User: The target is a DUF503 domain-containing protein from a Bacillota bacterium.

Target sequence: MVVALMTLDLRLEAHSLKEKRMVVKSVLSRMHQRHNLSVYEASCHDVHNRACLAAAWVGPDPDSARRVLESVISLAEQAGAELLAQGLEFF

Starting nanobody, numbered sequentially along the chain: QVQLQESGGGLVQPGGSLRLSCAASGDISDNYIMGWYRQAPGHQRELVAVKDSEGTTLYTESVKGRFTISRDNARKMVYLQMNSLKPEDTAVYYCNAIDDDDDDEDQPGEEYWGQGTQVTVSS

A model of the two together, with the target as the first chain:
């Protein structure tokens, strides 16, 4: 059993905070529903073309966590975001 | 519970136009983010256009100037007018709605999907 913290640093095509809110809400909602992750926007709140997301996950092993992270990155890309950086920490 | 139903797909020649419609049923309100995604064979689903309750819109770059999203809140409808269609626009198009509750800050909303409608652009 492992507990993982997943982080995504994303570039967005949004040109205003209103546009950003739409993209971020979409990504967070899909991450939560697809993988039952506890997710939120952790920082970068005042930057319209960037989103800094965090997700907590619990599961059987580190390889499973890495597969979930790959899926989460794909979900962000489906919403038009570009991955700038990713993080995966185990506890 | 909210249900979404798409219509308006079909076969069209390059340069042609189609108008997709999505009817929402259930207790949907004006504060949803509504829009369209598409999925071509062998590709992941991708955002096409989204519109919030205040009229803010976002389009993927490849459709800007050709597609227009609109809403009729009284009839609980969202539309995608697709002009100047190209073969690369061929996909299943899905209606999407997300509860946009700004009072709960950076949390996920509730997401709803339609069943999809096929759009085929070929000679």
């Amino acid at each position: 059993m492992v507990v993982a913290l997943m982080t995504l640093d994303l570039r967005l095509e949004a040109h205003s905070l209103k546009e950003k809110r739409m993209v971020v809400k979409s990504v967070l909602s899909r991450m939560h529903q697809r993988h039952n992750l506890s997710v939120y926007e952790a920082s970068c709140h005042d930057v319209h073309n960037r989103a800094c997301l965090a997700a907590a996950w619990v599961g059987p092993d580190p390889d499973s966590a890495r597969r979930v992270l790959e899926s989460v990155i794909s979900l962000a890309e489906q919403a038009g975001a570009e991955l700038l950086a990713q993080g995966l920490e185990f506890f | 519970q909210v249900q979404l139903q798409e219509s308006g797909g079909g076969l069209v020649q390059p340069g042609g136009s189609l108008r997709l419609s999505c009817a929402a049923s259930g207790d949907i309100s004006d504060n949803y983010i509504m829009g369209w995604y598409r999925q071509a064979p062998g590709h992941q689903r991708e955002l096409v256009a989204v519109k919030d309750s205040e009229g803010t819109t976002l389009y993927t770059e490849s459709v800007k100037g050709r597609f227009t999203i609109s809403r009729d809140n009284a009839r609980k409808m969202v539309y995608l007018q697709m002009n100047s269609l190209k073969p690369e626009d061929t996909a299943v198009y899905y209606c999407n709605a997300i509860d946009d509750d700004d009072d709960d800050e950076d949390q996920p909303g509730e997401e709803y999907w339609g069943q999809g409608t096929q759009v085929t652009v070929s000679s």

Model: All structures here are computer models, and every effect on binding is predicted from them rather than measured.

User: Does D102Y/Q107A disrupt the binder's association with the target?

Model: No, predicted association is essentially unaffected. Both positions lie in the binder's CDR3 loop. Neither aspartate nor tyrosine at 102 holds a steady contact. Q107 hydrogen-bonds to target K25 through its backbone, which alanine also does, so the glutamine side chain seems dispensable. The starting design remains the parent.

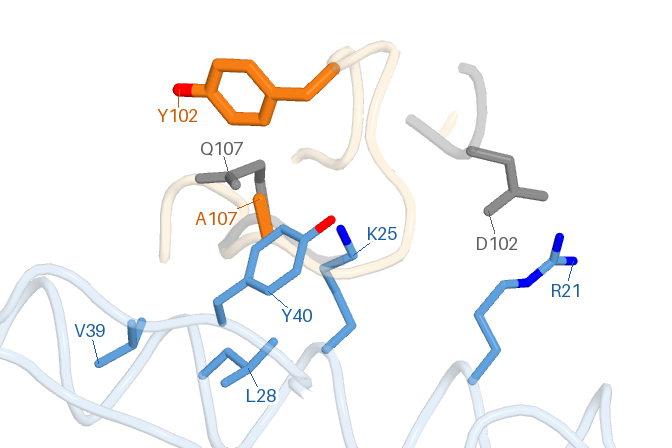
Q107A and D102Y near target R21, K25 and Y40, with old side chains gray, new ones orange and target residues blue. Each close-up shows one of several predicted models, with close polar atoms joined by dashes; only those that persist from model to model count as bonds in the text.

User: Would D52N/G109D bind any differently from the parent?

Model: Yes, it is predicted to bind far more weakly. In the parent, CDR2's D52 rests against target M22, and CDR3's G109 makes a backbone hydrogen bond to target S29. The variant cannot be placed reliably. Glycine permits close approaches and backbone angles that aspartate may not, but either edit could be responsible.

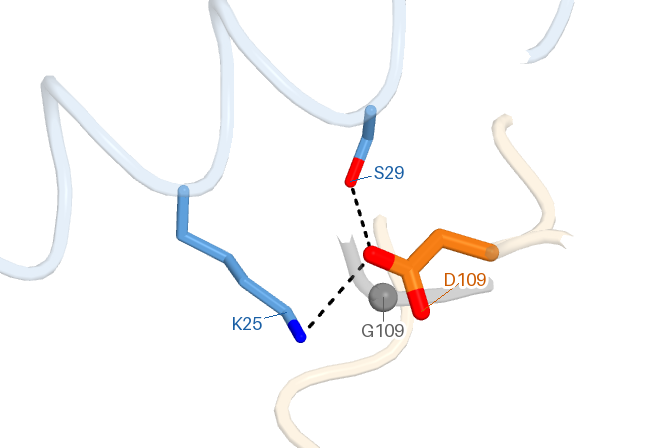
G109D beside target K25 and S29.

User: Is T56S expected to keep, gain or lose binding?

Model: It is likely to keep it. Binder T56, in CDR2, sits against target K18, E19 and M22. Serine, a methyl group smaller, only grazes K18 and M22. New contacts, including a salt bridge from binder D52 to target K18, may compensate. The parent stays.

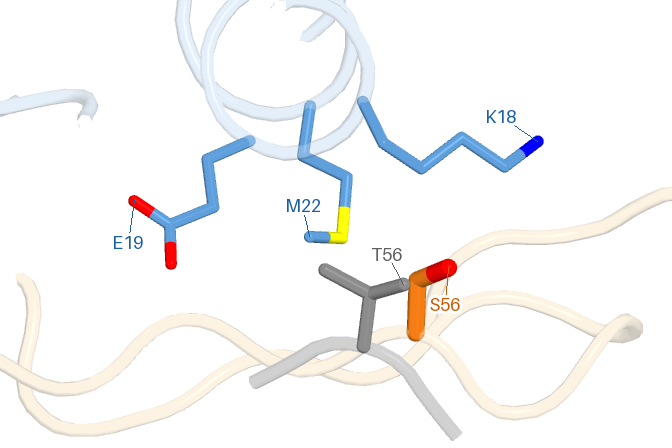
T56S beside target K18, E19 and M22.

User: Tell me what E111K does to affinity.

Model: It lowers predicted affinity sharply. Binder E111, in CDR3, lies against target R30, and with lysine there the modelled complex becomes unreliable. Setting a positive charge beside that arginine probably causes repulsion.

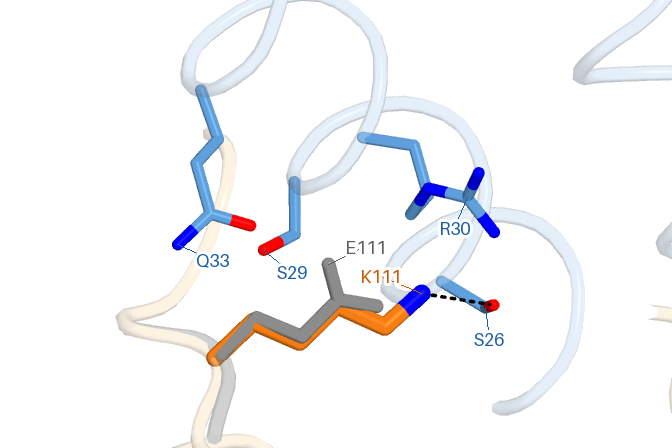
E111K near target S29, R30 and Q33.

User: Is E105V bad news for binding?

Model: No, predicted binding rises greatly. The CDR3 glutamate only brushes target K25, whereas valine nestles against target V24 and K25. A small hydrophobic group plausibly suits the valine and the lysine's hydrocarbon stem, and it removes a charge from a very acidic loop.

The contacts shift around it. The backbones of binder D102 and D103 now hydrogen-bond to target R21, and binder D106 bonds to the backbone of target E41. Some contacts go, including binder Y37's bond to target S26. This variant becomes the parent.

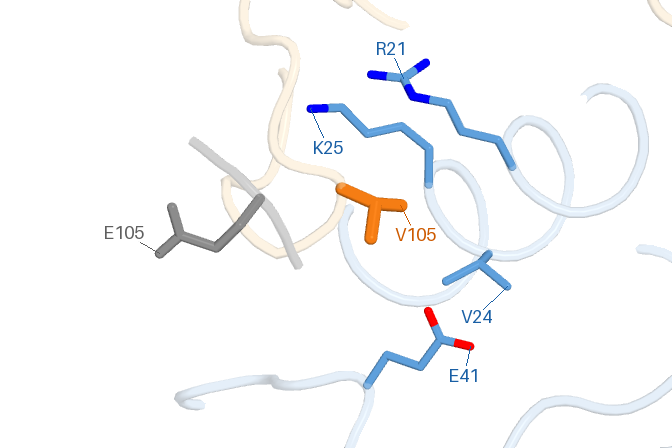
E105V near target R21, V24, K25 and E41, with the earlier binder laid onto the variant's pose.

User: Tag T57S/L58I/D100Y as better, worse or a tie.

Model: Worse, by a wide predicted margin. In CDR2, S57 stays peripheral, while I58 sits more firmly on target E19 and M22 than leucine does. In CDR3, D100 forms salt bridges with target R21 and K25, and tyrosine merely leans on K25. Binder D102 and D103 also lose their bonds to R21, and binder V105 leaves target V24. Losing the aspartate's charge is a plausible cause, though it is not isolated.

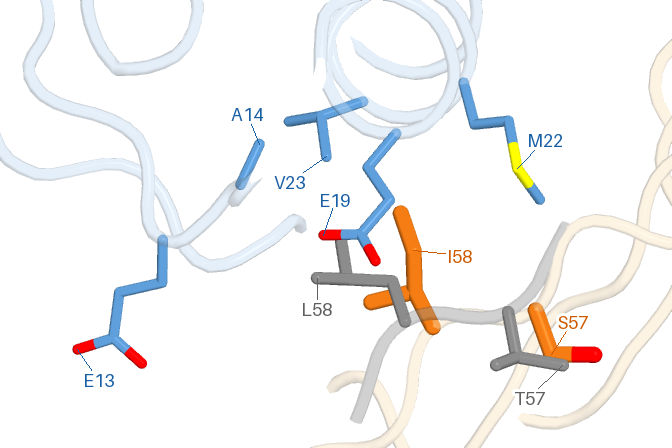
L58I and T57S near target E13, E19 and M22.

User: Does E110P/E111V disrupt association?

Model: No, the prediction is that it promotes association. Binder position 110 only skims target Q33 as either residue, although proline may stiffen CDR3. V111 gives up glutamate's salt bridge with target R30, but fits against target S29, R30 and Q33 and keeps the backbone bond to Q33. Binder W113 also settles against R30, while binder Y37 leaves it.

The salt bridge therefore looks replaceable by close packing, though the edits cannot be credited separately. Both carry forward in the new parent.

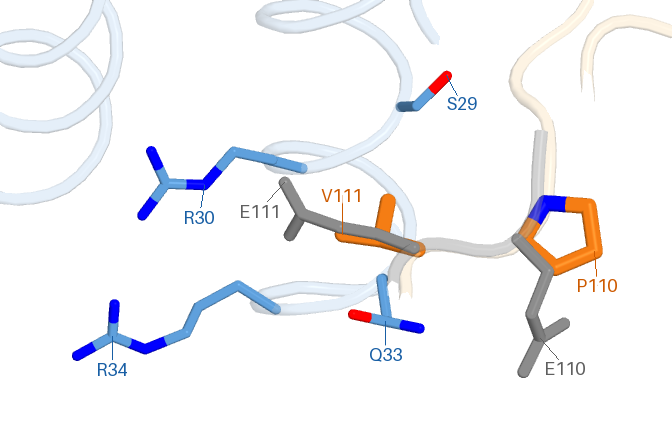
E111V and E110P near target S29, R30, Q33 and R34.

User: Would T57A/D106N/Q107V bind any differently from the parent?

Model: Yes, more strongly in the model. Binder D106 lies against target Y40 and hydrogen-bonds to the backbone of target E41, but sits near that glutamate's negative charge. Asparagine keeps both contacts without the repulsion, which is an appealing explanation but not a separately tested one.

Binder A57 remains marginal, V107 preserves the backbone bond to target K25, and V105 regains its contact with K25. This variant becomes the parent.

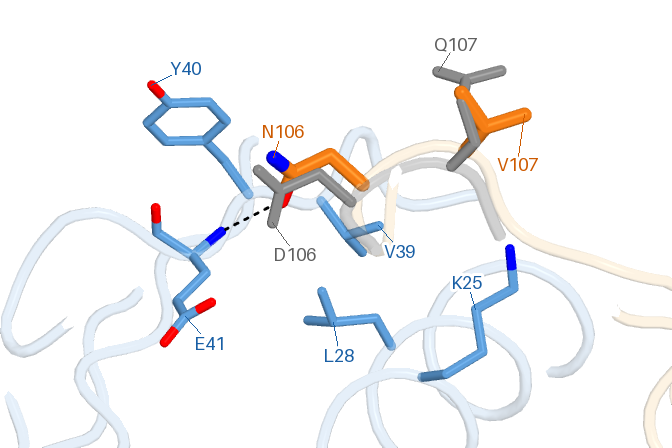
D106N and Q107V near target K25, V39, Y40 and E41.

User: Is I98D expected to keep, gain or lose binding?

Model: It is likely to lose binding. Binder I98, at the base of CDR3, rests on target S26. Aspartate stays there and adds a hydrogen bond to S26 and a salt bridge to target R30. However, binder Y37 switches its bond from S26 to R30, and binder D104 loses its backbone bond to target K25. The new polar contacts may not repay the cost of stripping water from a charged group.

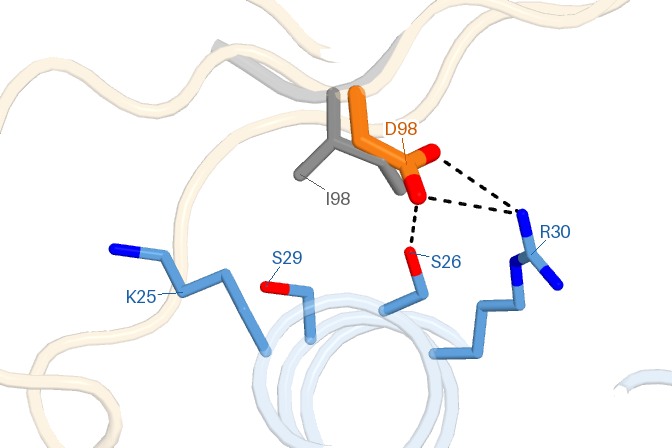
I98D among target K25, S26, S29 and R30.

User: What does D52Y/A57V/D102N do to affinity?

Model: It greatly lowers predicted affinity. In the parent, binder D52 touches target M22, A57 lies at the edge of the interface, and D102's backbone bonds to target R21 and K25. The variant yields no dependable complex. Tyrosine may crowd M22, but the other edits could contribute.

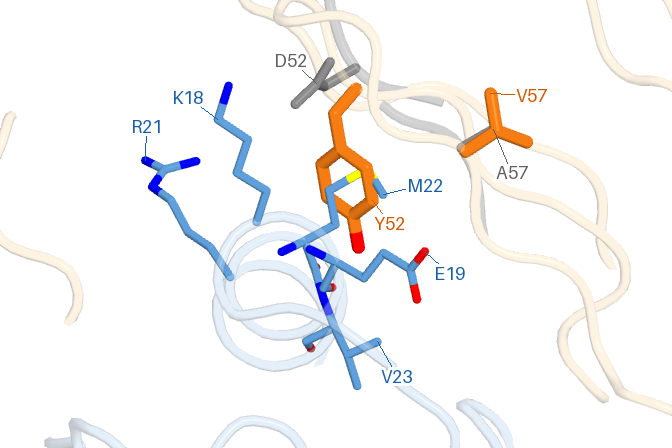
D52Y and A57V near target K18, E19 and M22, with the variant laid onto the parent's pose.

User: Is D52E/V111I bad news for binding?

Model: Yes, predicted binding suffers. Each edit adds a carbon to a binder side chain. E52 still meets target M22, and I111 keeps valine's contacts with target S29, R30 and Q33. The contacts don't explain the loss or show which edit causes it.

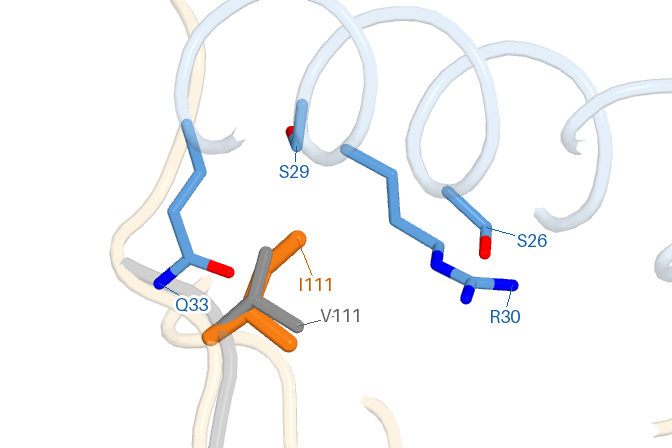
V111I near target S29, R30 and Q33.

User: Is D99R/D100E/D104Y better, worse or a tie?

Model: Far worse, as predicted binding goes. Binder position 99 only brushes target K25 before and after. E100 keeps the salt bridge to target R21 but loses K25, and Y104 lacks aspartate's backbone bond to K25. The backbone bonds from binder D102 to K25 and D103 to R21 also disappear. Together the edits make CDR3 less negative and probably disturb its fit around these basic residues.

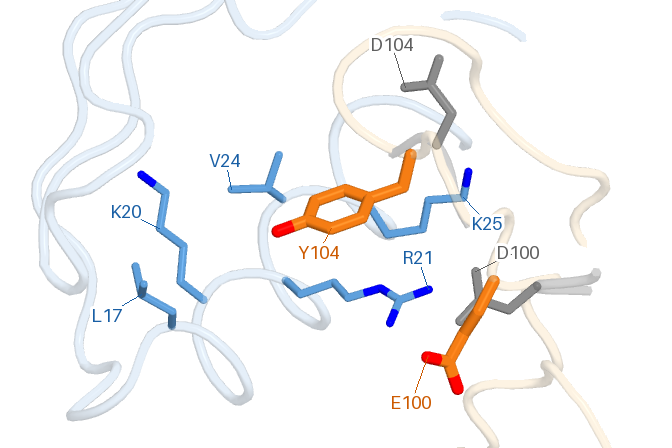
D100E and D104Y near target R21, V24 and K25.

User: Does Y59F disrupt association?

Model: No, modelled association is about the same. Binder Y59, in CDR2, has only a glancing contact with target E13, and phenylalanine has no lasting one. The hydroxyl appears to contribute little, and the parent stays.

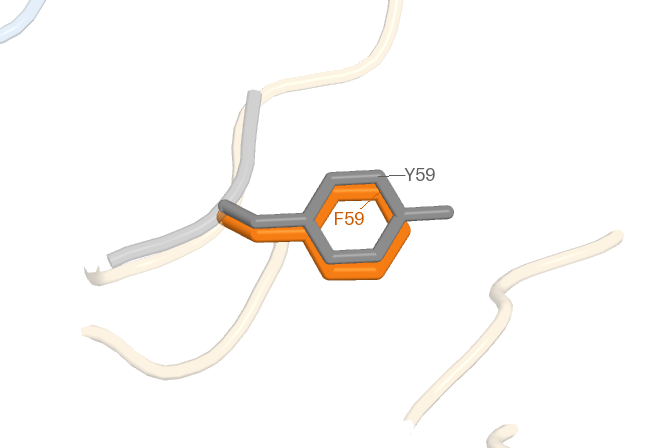
Y59F, with no target residue close enough to be drawn.

User: Would D52F/L58V/D103P bind any differently from the parent?

Model: Yes, it is expected to bind far more weakly, and no trustworthy arrangement emerges. In the parent, binder D52 contacts target M22, L58 contacts target E19, and D103's backbone bonds to target R21. Phenylalanine adds bulk, valine shortens the reach, and proline constrains the loop. Any of these could matter.

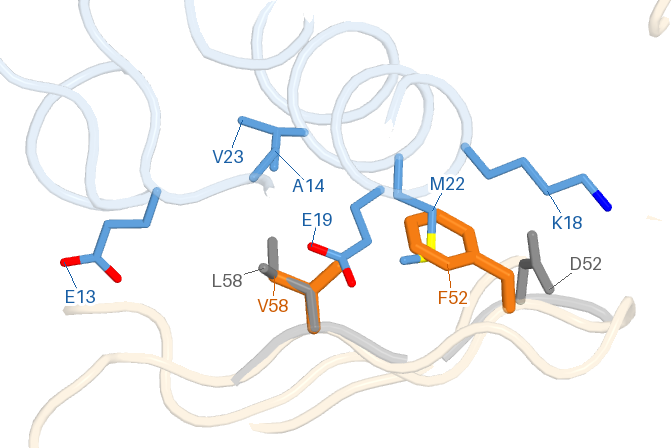
L58V and D52F near target E19, M22 and V23, with the variant laid onto the parent's pose.

User: Is I33L/D52W/N106E expected to keep, gain or lose binding?

Model: It is likely to lose a great deal, and the model cannot place it with confidence. In the parent, CDR1's I33 lies against target M22 and K25, with binder D52 also on M22. Leucine and tryptophan reshape that patch, while binder E106 restores a negative charge at the position facing target E41. Crowding and repulsion are both possible.

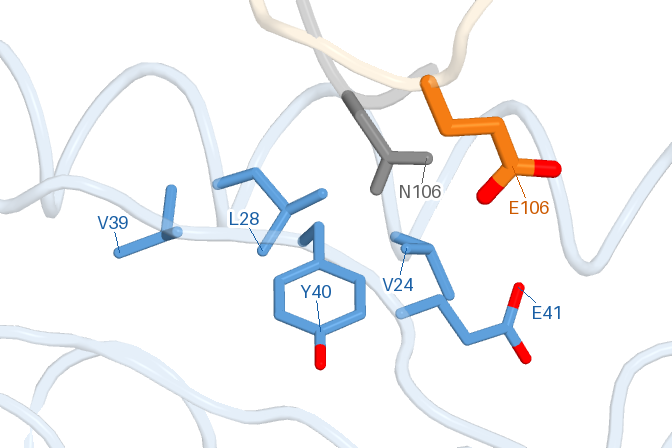
N106E near target V39, Y40 and E41.

User: Tell me what D52N alone does to affinity.

Model: It leaves predicted affinity about unchanged, so the parent stays. Asparagine touches target M22 as aspartate does, although binder D104 loses its backbone bond to target K25. Position 52 apparently needs no charge. That casts suspicion on G109D in the earlier D52N/G109D variant, though the parent differs.

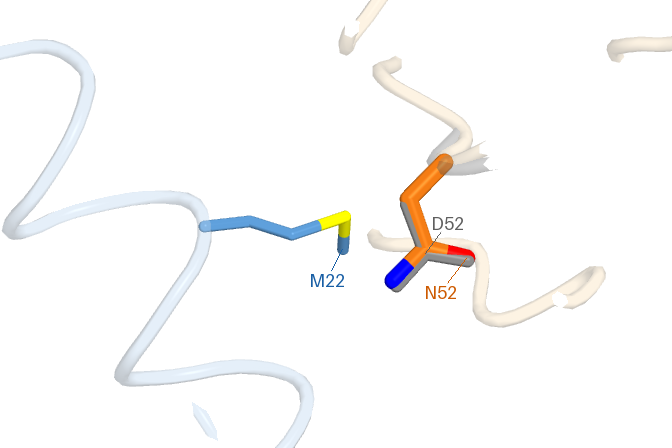
D52N beside target M22.

User: Is I98A/P110I bad news for binding?

Model: Yes, predicted binding suffers badly. Binder A98 loses isoleucine's contact with target S26. I110 skims target Q33 as proline does, but neighbouring binder V111 no longer nestles against Q33. Together with I98D, this suggests that position 98 benefits from hydrophobic bulk, although removing the proline may also hurt.

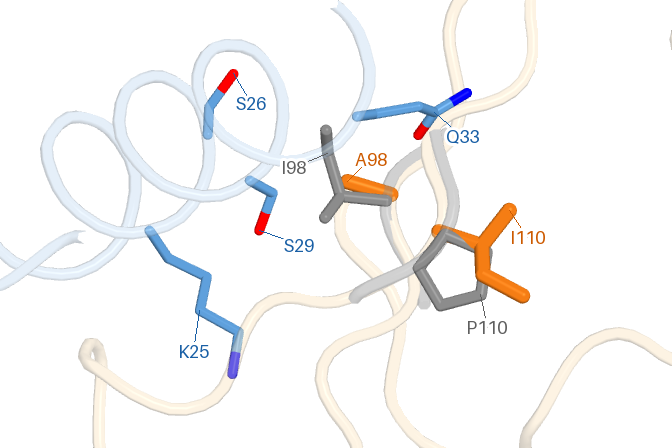
I98A and P110I near target S26, S29 and Q33.

User: Tag D52V/N106S as better, worse or a tie.

Model: Much worse in the prediction, with no reliable complex. Branched valine may fit poorly where binder D52 meets target M22. Serine may be too short to reproduce binder N106's contacts with target Y40 and the E41 backbone. The two effects cannot be separated.

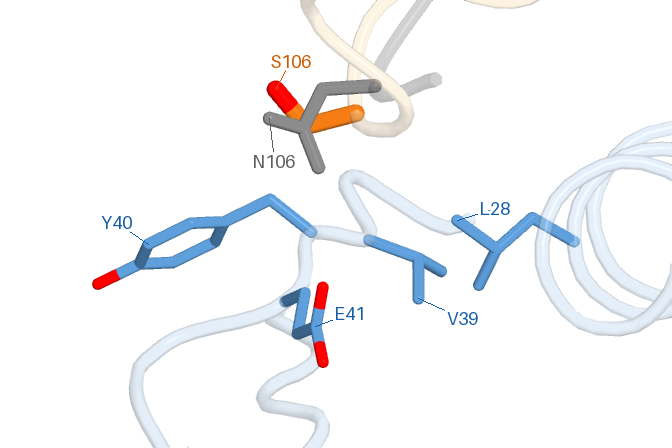
N106S near target V39, Y40 and E41.

User: Which design comes out best, and what does this target want from a binder?

Model: The best carries T57A/E105V/D106N/Q107V/E110P/E111V. It has a confidently modelled interface and is predicted to bind far better than the starting design.

Final sequence: QVQLQESGGGLVQPGGSLRLSCAASGDISDNYIMGWYRQAPGHQRELVAVKDSEGTALYTESVKGRFTISRDNARKMVYLQMNSLKPEDTAVYYCNAIDDDDDDVNVPGPVYWGQGTQVTVSS

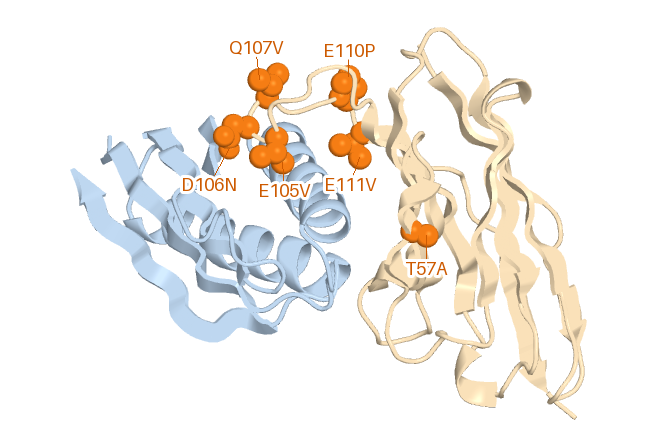
The final complex, with the target pale blue, the binder pale orange and the side chains that differ from the start as orange spheres.

The predictions favor a CDR3 that pairs selective charge with compact hydrophobic contacts. The clearest gain is valine at binder 105, against target V24 and K25. Isoleucine suits 98, over target S26, and the favored combinations put proline at 110, valine at 111 beside target R30, and neutral asparagine at 106 beside target E41.

They also favor keeping binder D100 paired with target R21 and K25, along with the backbone bonds from binder 102–104 and 107 to those residues, and from G109 to target S29. Binder I33, V50, D52 and T56 surround target M22, with asparagine an acceptable substitute at 52. Framework contacts, including binder Q44 and L47 with target Q78, complete the interface but go untested.

The predictions argue against lysine at binder 111 and aspartate at 98, despite the extra bonds that aspartate makes. Larger or branched residues at 52, aspartate at 109 and replacements for D100 also look risky, although each appears only alongside other edits.